The starting design was a 78-residue minibinder set against a bacterial UPF0033 domain-containing protein.

Target sequence: MSQFTADKTLDARGLSCPMPSVKTALALEAMGQGQVLLILTDDPVSRRDLPVWAESTGNTILGLEEEGATIKIFLKKG

Starting binder: SMEEDQRDELRFLKLEAGGTKHPGLRRALEAAIRGEAREARRLFDRAIRETKDDKMRAFIERIKRFGVAYLELKALLD

A model of the two together, with the target as the first chain:
């Protein structure tokens, strides 16, 4: 079980940079401040770049969890 | 589909152009939105060169990758 609870889940597995970040930005547009988005990705480039983008755009990375090839990123909308 | 991805990438560029307070980045994004591939690349590179803050420069470098991805996908579909 994860340490975090998400208000919305974005399944971006199978997508390569930049699509996980693009989809994240669009998903956040429909969410309220303080809500938590869980992003699922299996792209190692996005694992590195998505948290940097999120922080640079005023959001908070709550945590990152790995289960096999799946990377779970919990992002709180700022 | 590639057409859905292009549409999402375009929406992303429009969100970034509308939200940024960096004039150089806004001009580069607007050129990418217009499909002006060589001009957009030129303007991104200029914005990167002129930006002294390391975090903002890294952010612009990442946004350039998104703009280039959109322009490359657009060229494939044209």

All structures and binding effects described here were computed, not measured.

The binder met a mostly helical surface with its helices 1 and 4. On helix 1, F12 lay against target V22, A25 and W53, while D5 and E9 touched target M19. Binder D8 formed a salt bridge with target K23 and, with R11, rested on target L26, and L15 reached target E29. On helix 4, F59 covered target S56 and T57, R62 and R65 paired with target D49, and F66 and A69 met the target loop at P18. Each mutant was compared with the reference, the best design up to that point.

E9A shortened the helix 1 glutamate that lay against target M19. In the prediction, the binder became no more or less sticky. A9 only grazed target V22 and several other contacts shifted, suggesting that the glutamate contributed little. E9 stayed.

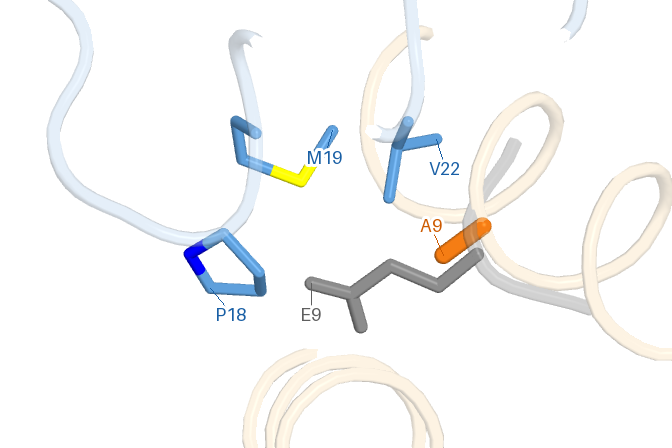
E9A is shown near target P18, M19 and V22, with the old side chain gray, the new one orange and target residues blue. Each close-up shows one of several predicted models, with close polar atoms joined by dashes; some don't hold up in repeat predictions, and the text doesn't count them.

L15Q put a polar amide where leucine had touched target E29. The model suggested far lower affinity than before. The mutant could not be placed reliably, so a need for nonpolar surface here remained an inference.

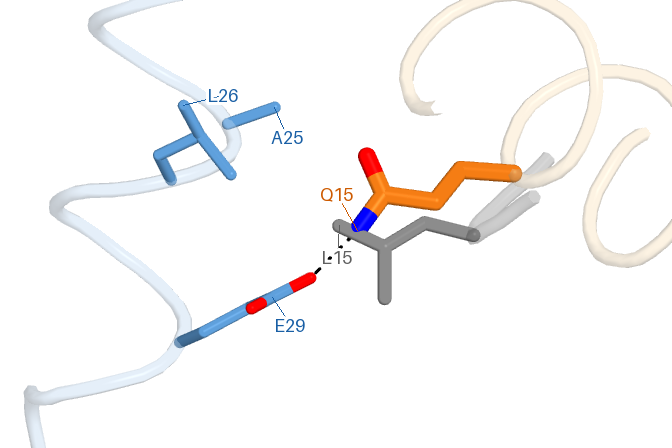
L15Q is shown with target A25, L26 and E29.

E16V replaced a helix 1 glutamate that only brushed target W53. The mutant was dropped, being predicted to bind worse. No dependable complex emerged to explain why, though valine suits helices less well and its side chain cannot form hydrogen bonds.

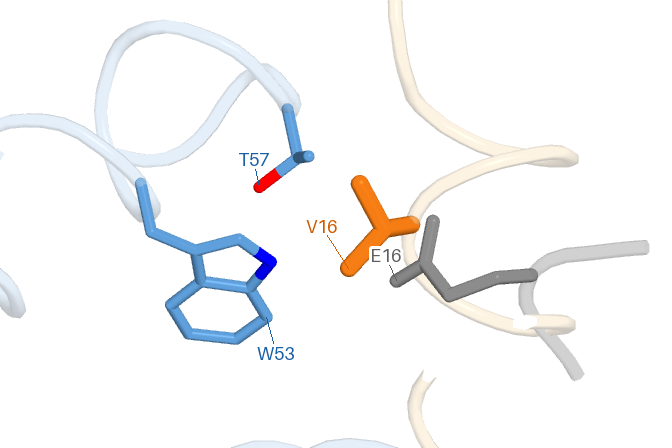
E16V is shown with target W53 and T57.

F12W enlarged the ring seated among target V22, A25 and W53. When it was introduced into the reference, computed binding weakened. The binding geometry was uncertain, but the indole may have been too large for the site.

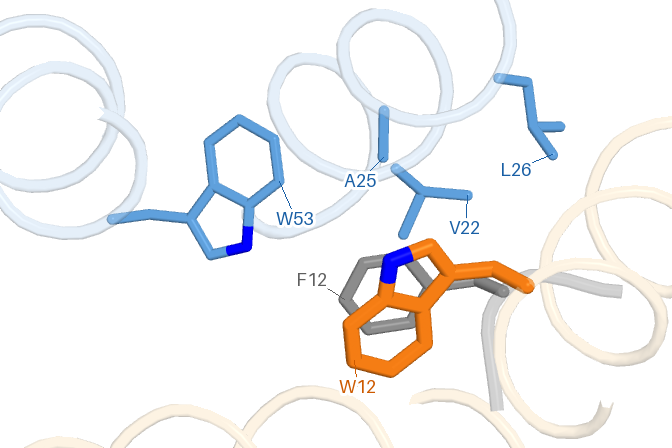
F12W is shown with target V22, A25, L26 and W53.

F12S exchanged the same ring for a small polar side chain. The prediction placed it far below the reference. This complex was also uncertain; serine presumably could not cover the hydrophobic patch that phenylalanine had occupied.

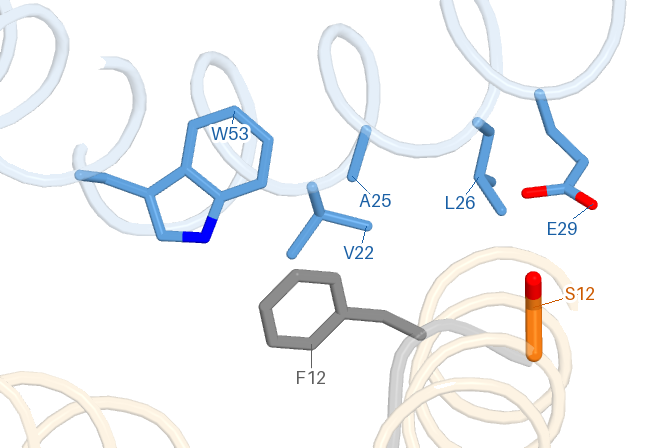
F12S, laid onto the earlier design's pose, is shown with target V22, A25, L26, E29 and W53.

F66V trimmed the helix 4 residue that rested on target P18 and S21. It was predicted to make a much tighter binder and became the reference. V66 kept P18 and exchanged S21 for V22. Elsewhere, binder E16 gained a hydrogen bond to target W53, F59 reached the same ring, and R62 shifted its packing from target V52 to D49. The smaller side chain probably let both helices settle around W53.

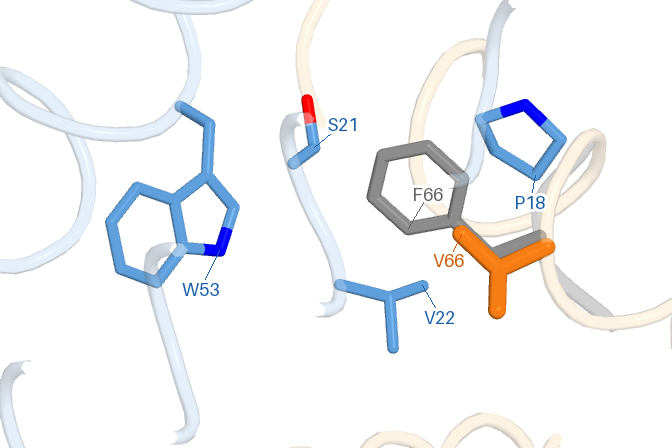
F66V is shown with target P18, S21, V22 and W53.

F59H put a smaller, more polar ring where phenylalanine now spanned target W53, S56 and T57. Modelled binding stayed about the same, and F59 was retained. H59 held only S56, while binder R62 regained target V52, which may have offset the loss.

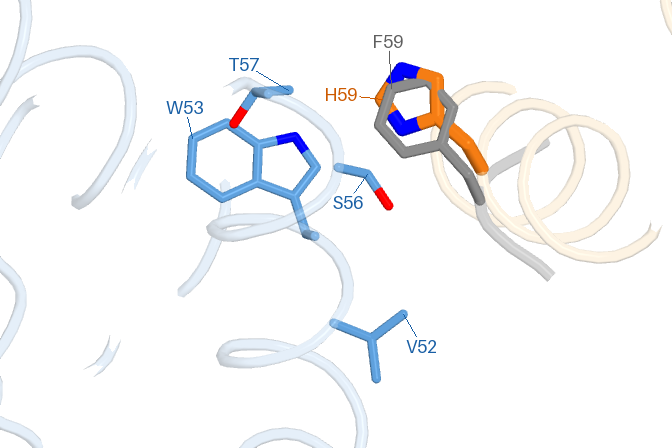
F59H is shown with target V52, W53, S56 and T57.

I63F enlarged a helix 4 residue that made only glancing contact with target W53. The model left affinity far lower than before. F63 found no consistent partner on the target, and binder F12, E16 and F59 all lost W53. The ring seemed to disturb that cluster, and new contacts from D5 to target K23 and from R62 to W53 did not compensate.

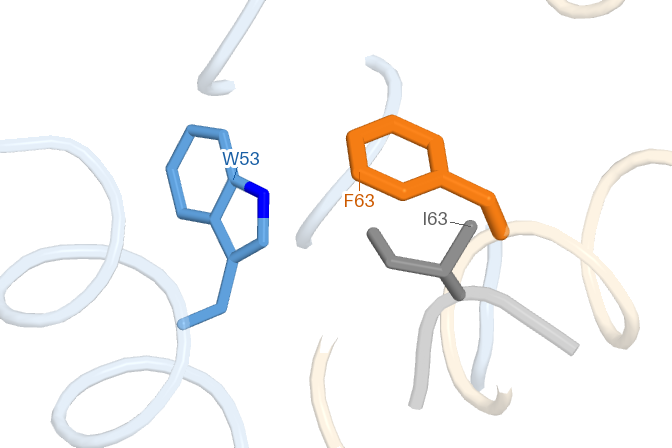
I63F is shown with target W53.

F12Y added a hydroxyl to the ring lying on target V22, A25 and W53. Predicted to bind worse, this mutant was set aside. Y12 kept V22 and A25 but lost W53, suggesting that the snug, nonpolar site accommodated the hydroxyl poorly.

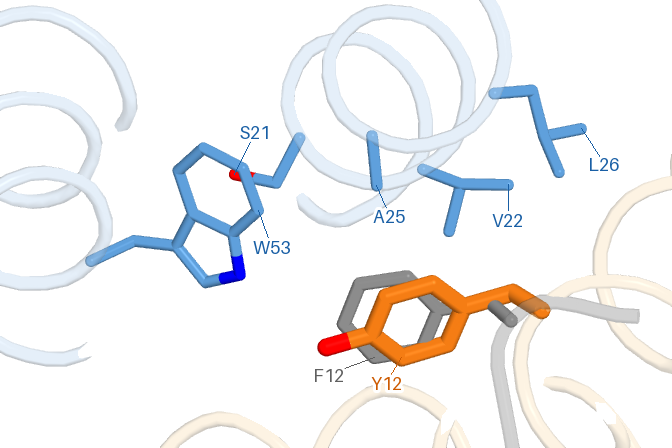
F12Y is shown with target S21, V22, A25, L26 and W53.

A69L lengthened the helix 4 side chain touching target P18. Introducing it left predicted binding essentially unchanged, and A69 stayed. Leucine still touched only P18, so its extra carbons apparently found nothing more to cover.

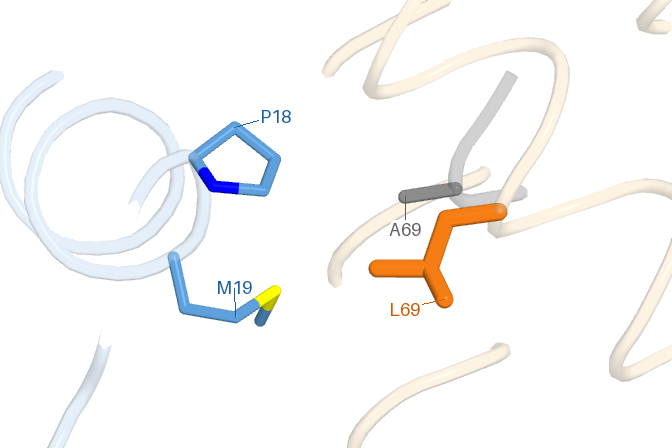
A69L is shown with target P18 and M19.

F59W widened the ring over target W53, S56 and T57. The calculation placed it below the reference. W59 kept W53 and T57 but lost S56, and binder F12 and E16 both lost their hold on W53. The indole may have crowded that shared site.

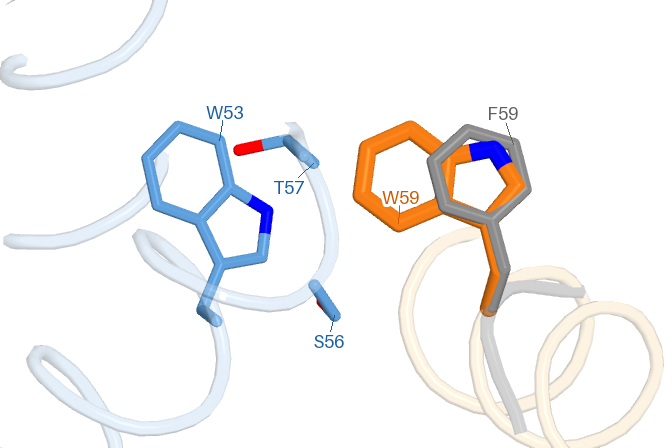
F59W is shown with target W53, S56 and T57, with the old binder laid onto the new pose.

R62L removed a helix 4 arginine that lay against target D49 and formed a salt bridge with it. The mutant was expected to bind much more tightly and became the reference, now carrying F66V/R62L. L62 still touched D49 and also reached target W53. Nonpolar packing on that ring was probably worth more than the salt bridge, especially as binder R65 still paired with D49.

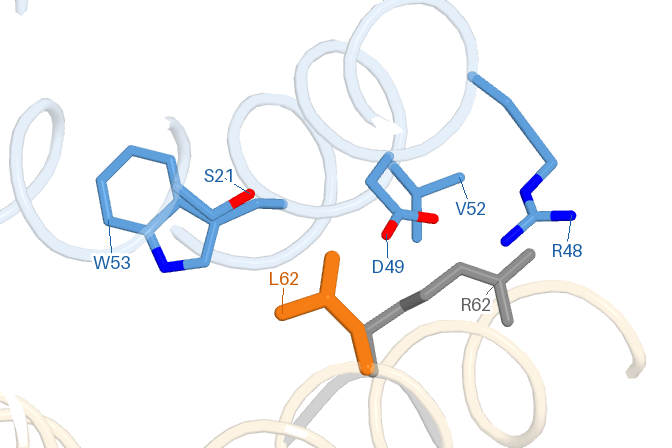
R62L is shown with target S21, R48, D49, V52 and W53.

R65V took away the remaining salt bridge to target D49, along with a positive charge close to target R48. In the model, the binder was neither more nor less sticky, so R65 stayed. V65 rested on target P18 instead. That contact and the relief of repulsion may have balanced the lost charge pair.

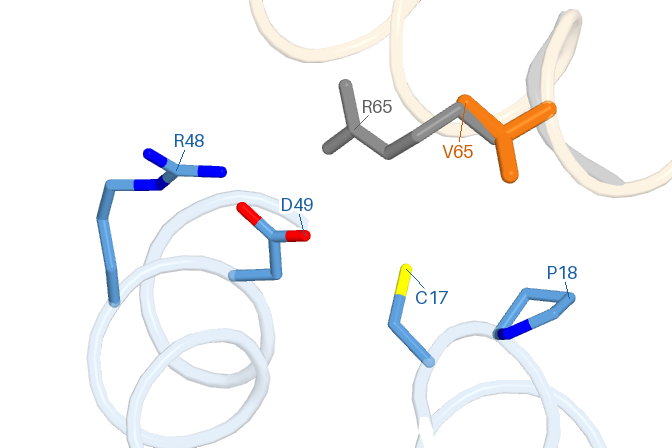
R65V is shown with target C17, P18, R48 and D49.

F59K substituted a flexible, charged chain for the ring on target W53, S56 and T57. The model suggested lower affinity. K59 retained only S56; binder A69 lost target P18, while L62 gained target S21. Histidine had kept the same lone contact at no cost in the earlier reference, so lysine's charge or lack of a ring may have mattered more than the missing contacts.

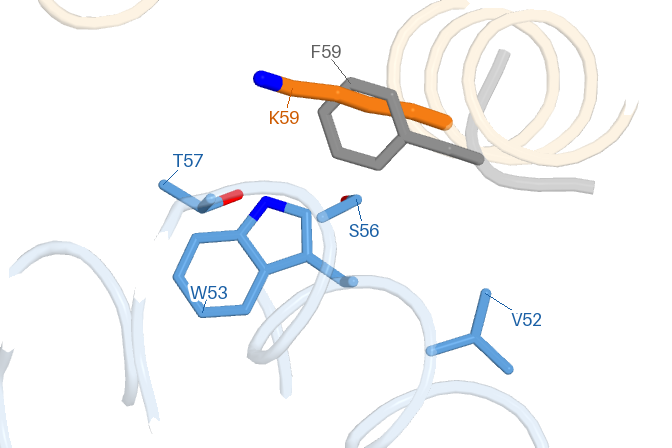
F59K is shown with target V52, W53, S56 and T57.

R65Y put an aromatic ring in place of the arginine near target D49 and R48. The prediction was no real gain or loss, and the reference stood. Y65 lay on target C17 and P18, apparently another even trade of charge interactions for loop packing.

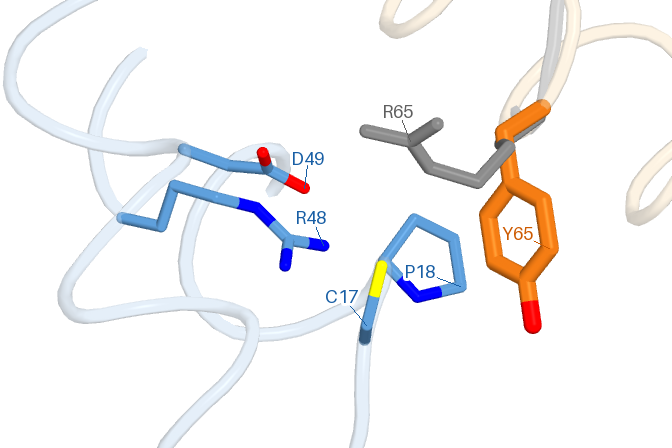
R65Y is shown with target C17, P18, R48 and D49.

V66W placed an indole where valine touched target P18 and V22. It was predicted to make a far looser binder than the reference. W66 reached target P18, S21 and W53 but lost V22, and binder L62 gained target V52. Like the original phenylalanine, a large ring here probably kept the helices from seating well, despite the added contacts.

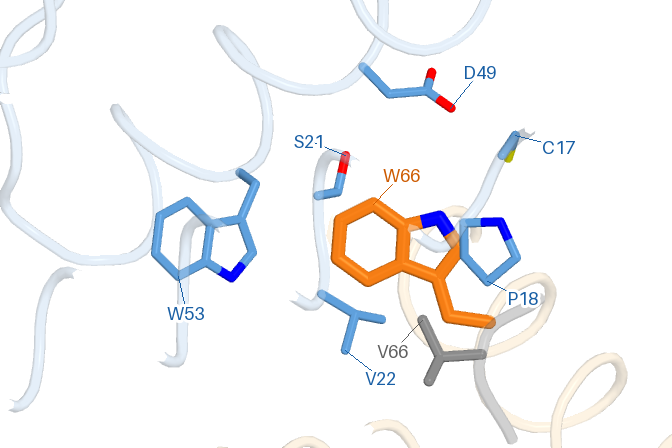
V66W is shown with target C17, P18, S21, V22, D49 and W53.

The best design of the series was R62L/F66V, with a confidently modelled interface and far better predicted binding than the start.

Final binder: SMEEDQRDELRFLKLEAGGTKHPGLRRALEAAIRGEAREARRLFDRAIRETKDDKMRAFIELIKRVGVAYLELKALLD

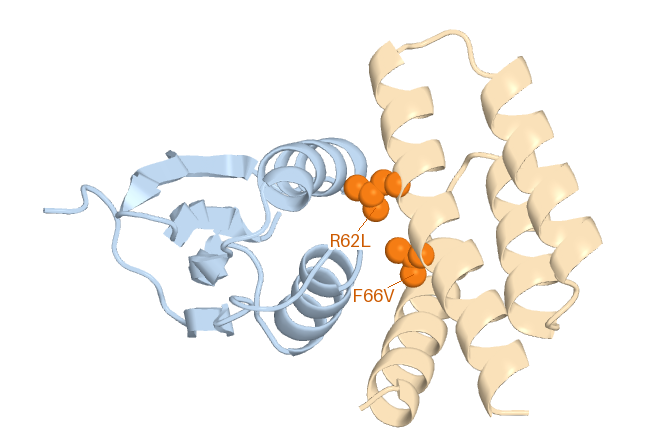
The whole final complex is shown with the target pale blue, the binder pale orange and the side chains changed by R62L/F66V as orange spheres.

Overall, the predictions favored closely fitted nonpolar side chains over target P18, V22, A25 and W53. On binder helix 1, that meant phenylalanine at 12 and leucine at 15, with glutamate at 16 to hydrogen-bond to W53. On helix 4, it meant a compact valine at 66, leucine at 62, isoleucine at 63 and a modest ring, phenylalanine or histidine, at 59. Positions 9, 65 and 69 tolerated the substitutions tried but gained nothing. The predictions disfavored large rings at 63 and 66, tryptophan at 12 or 59, serine or tyrosine at 12, glutamine at 15, valine at 16 and lysine at 59.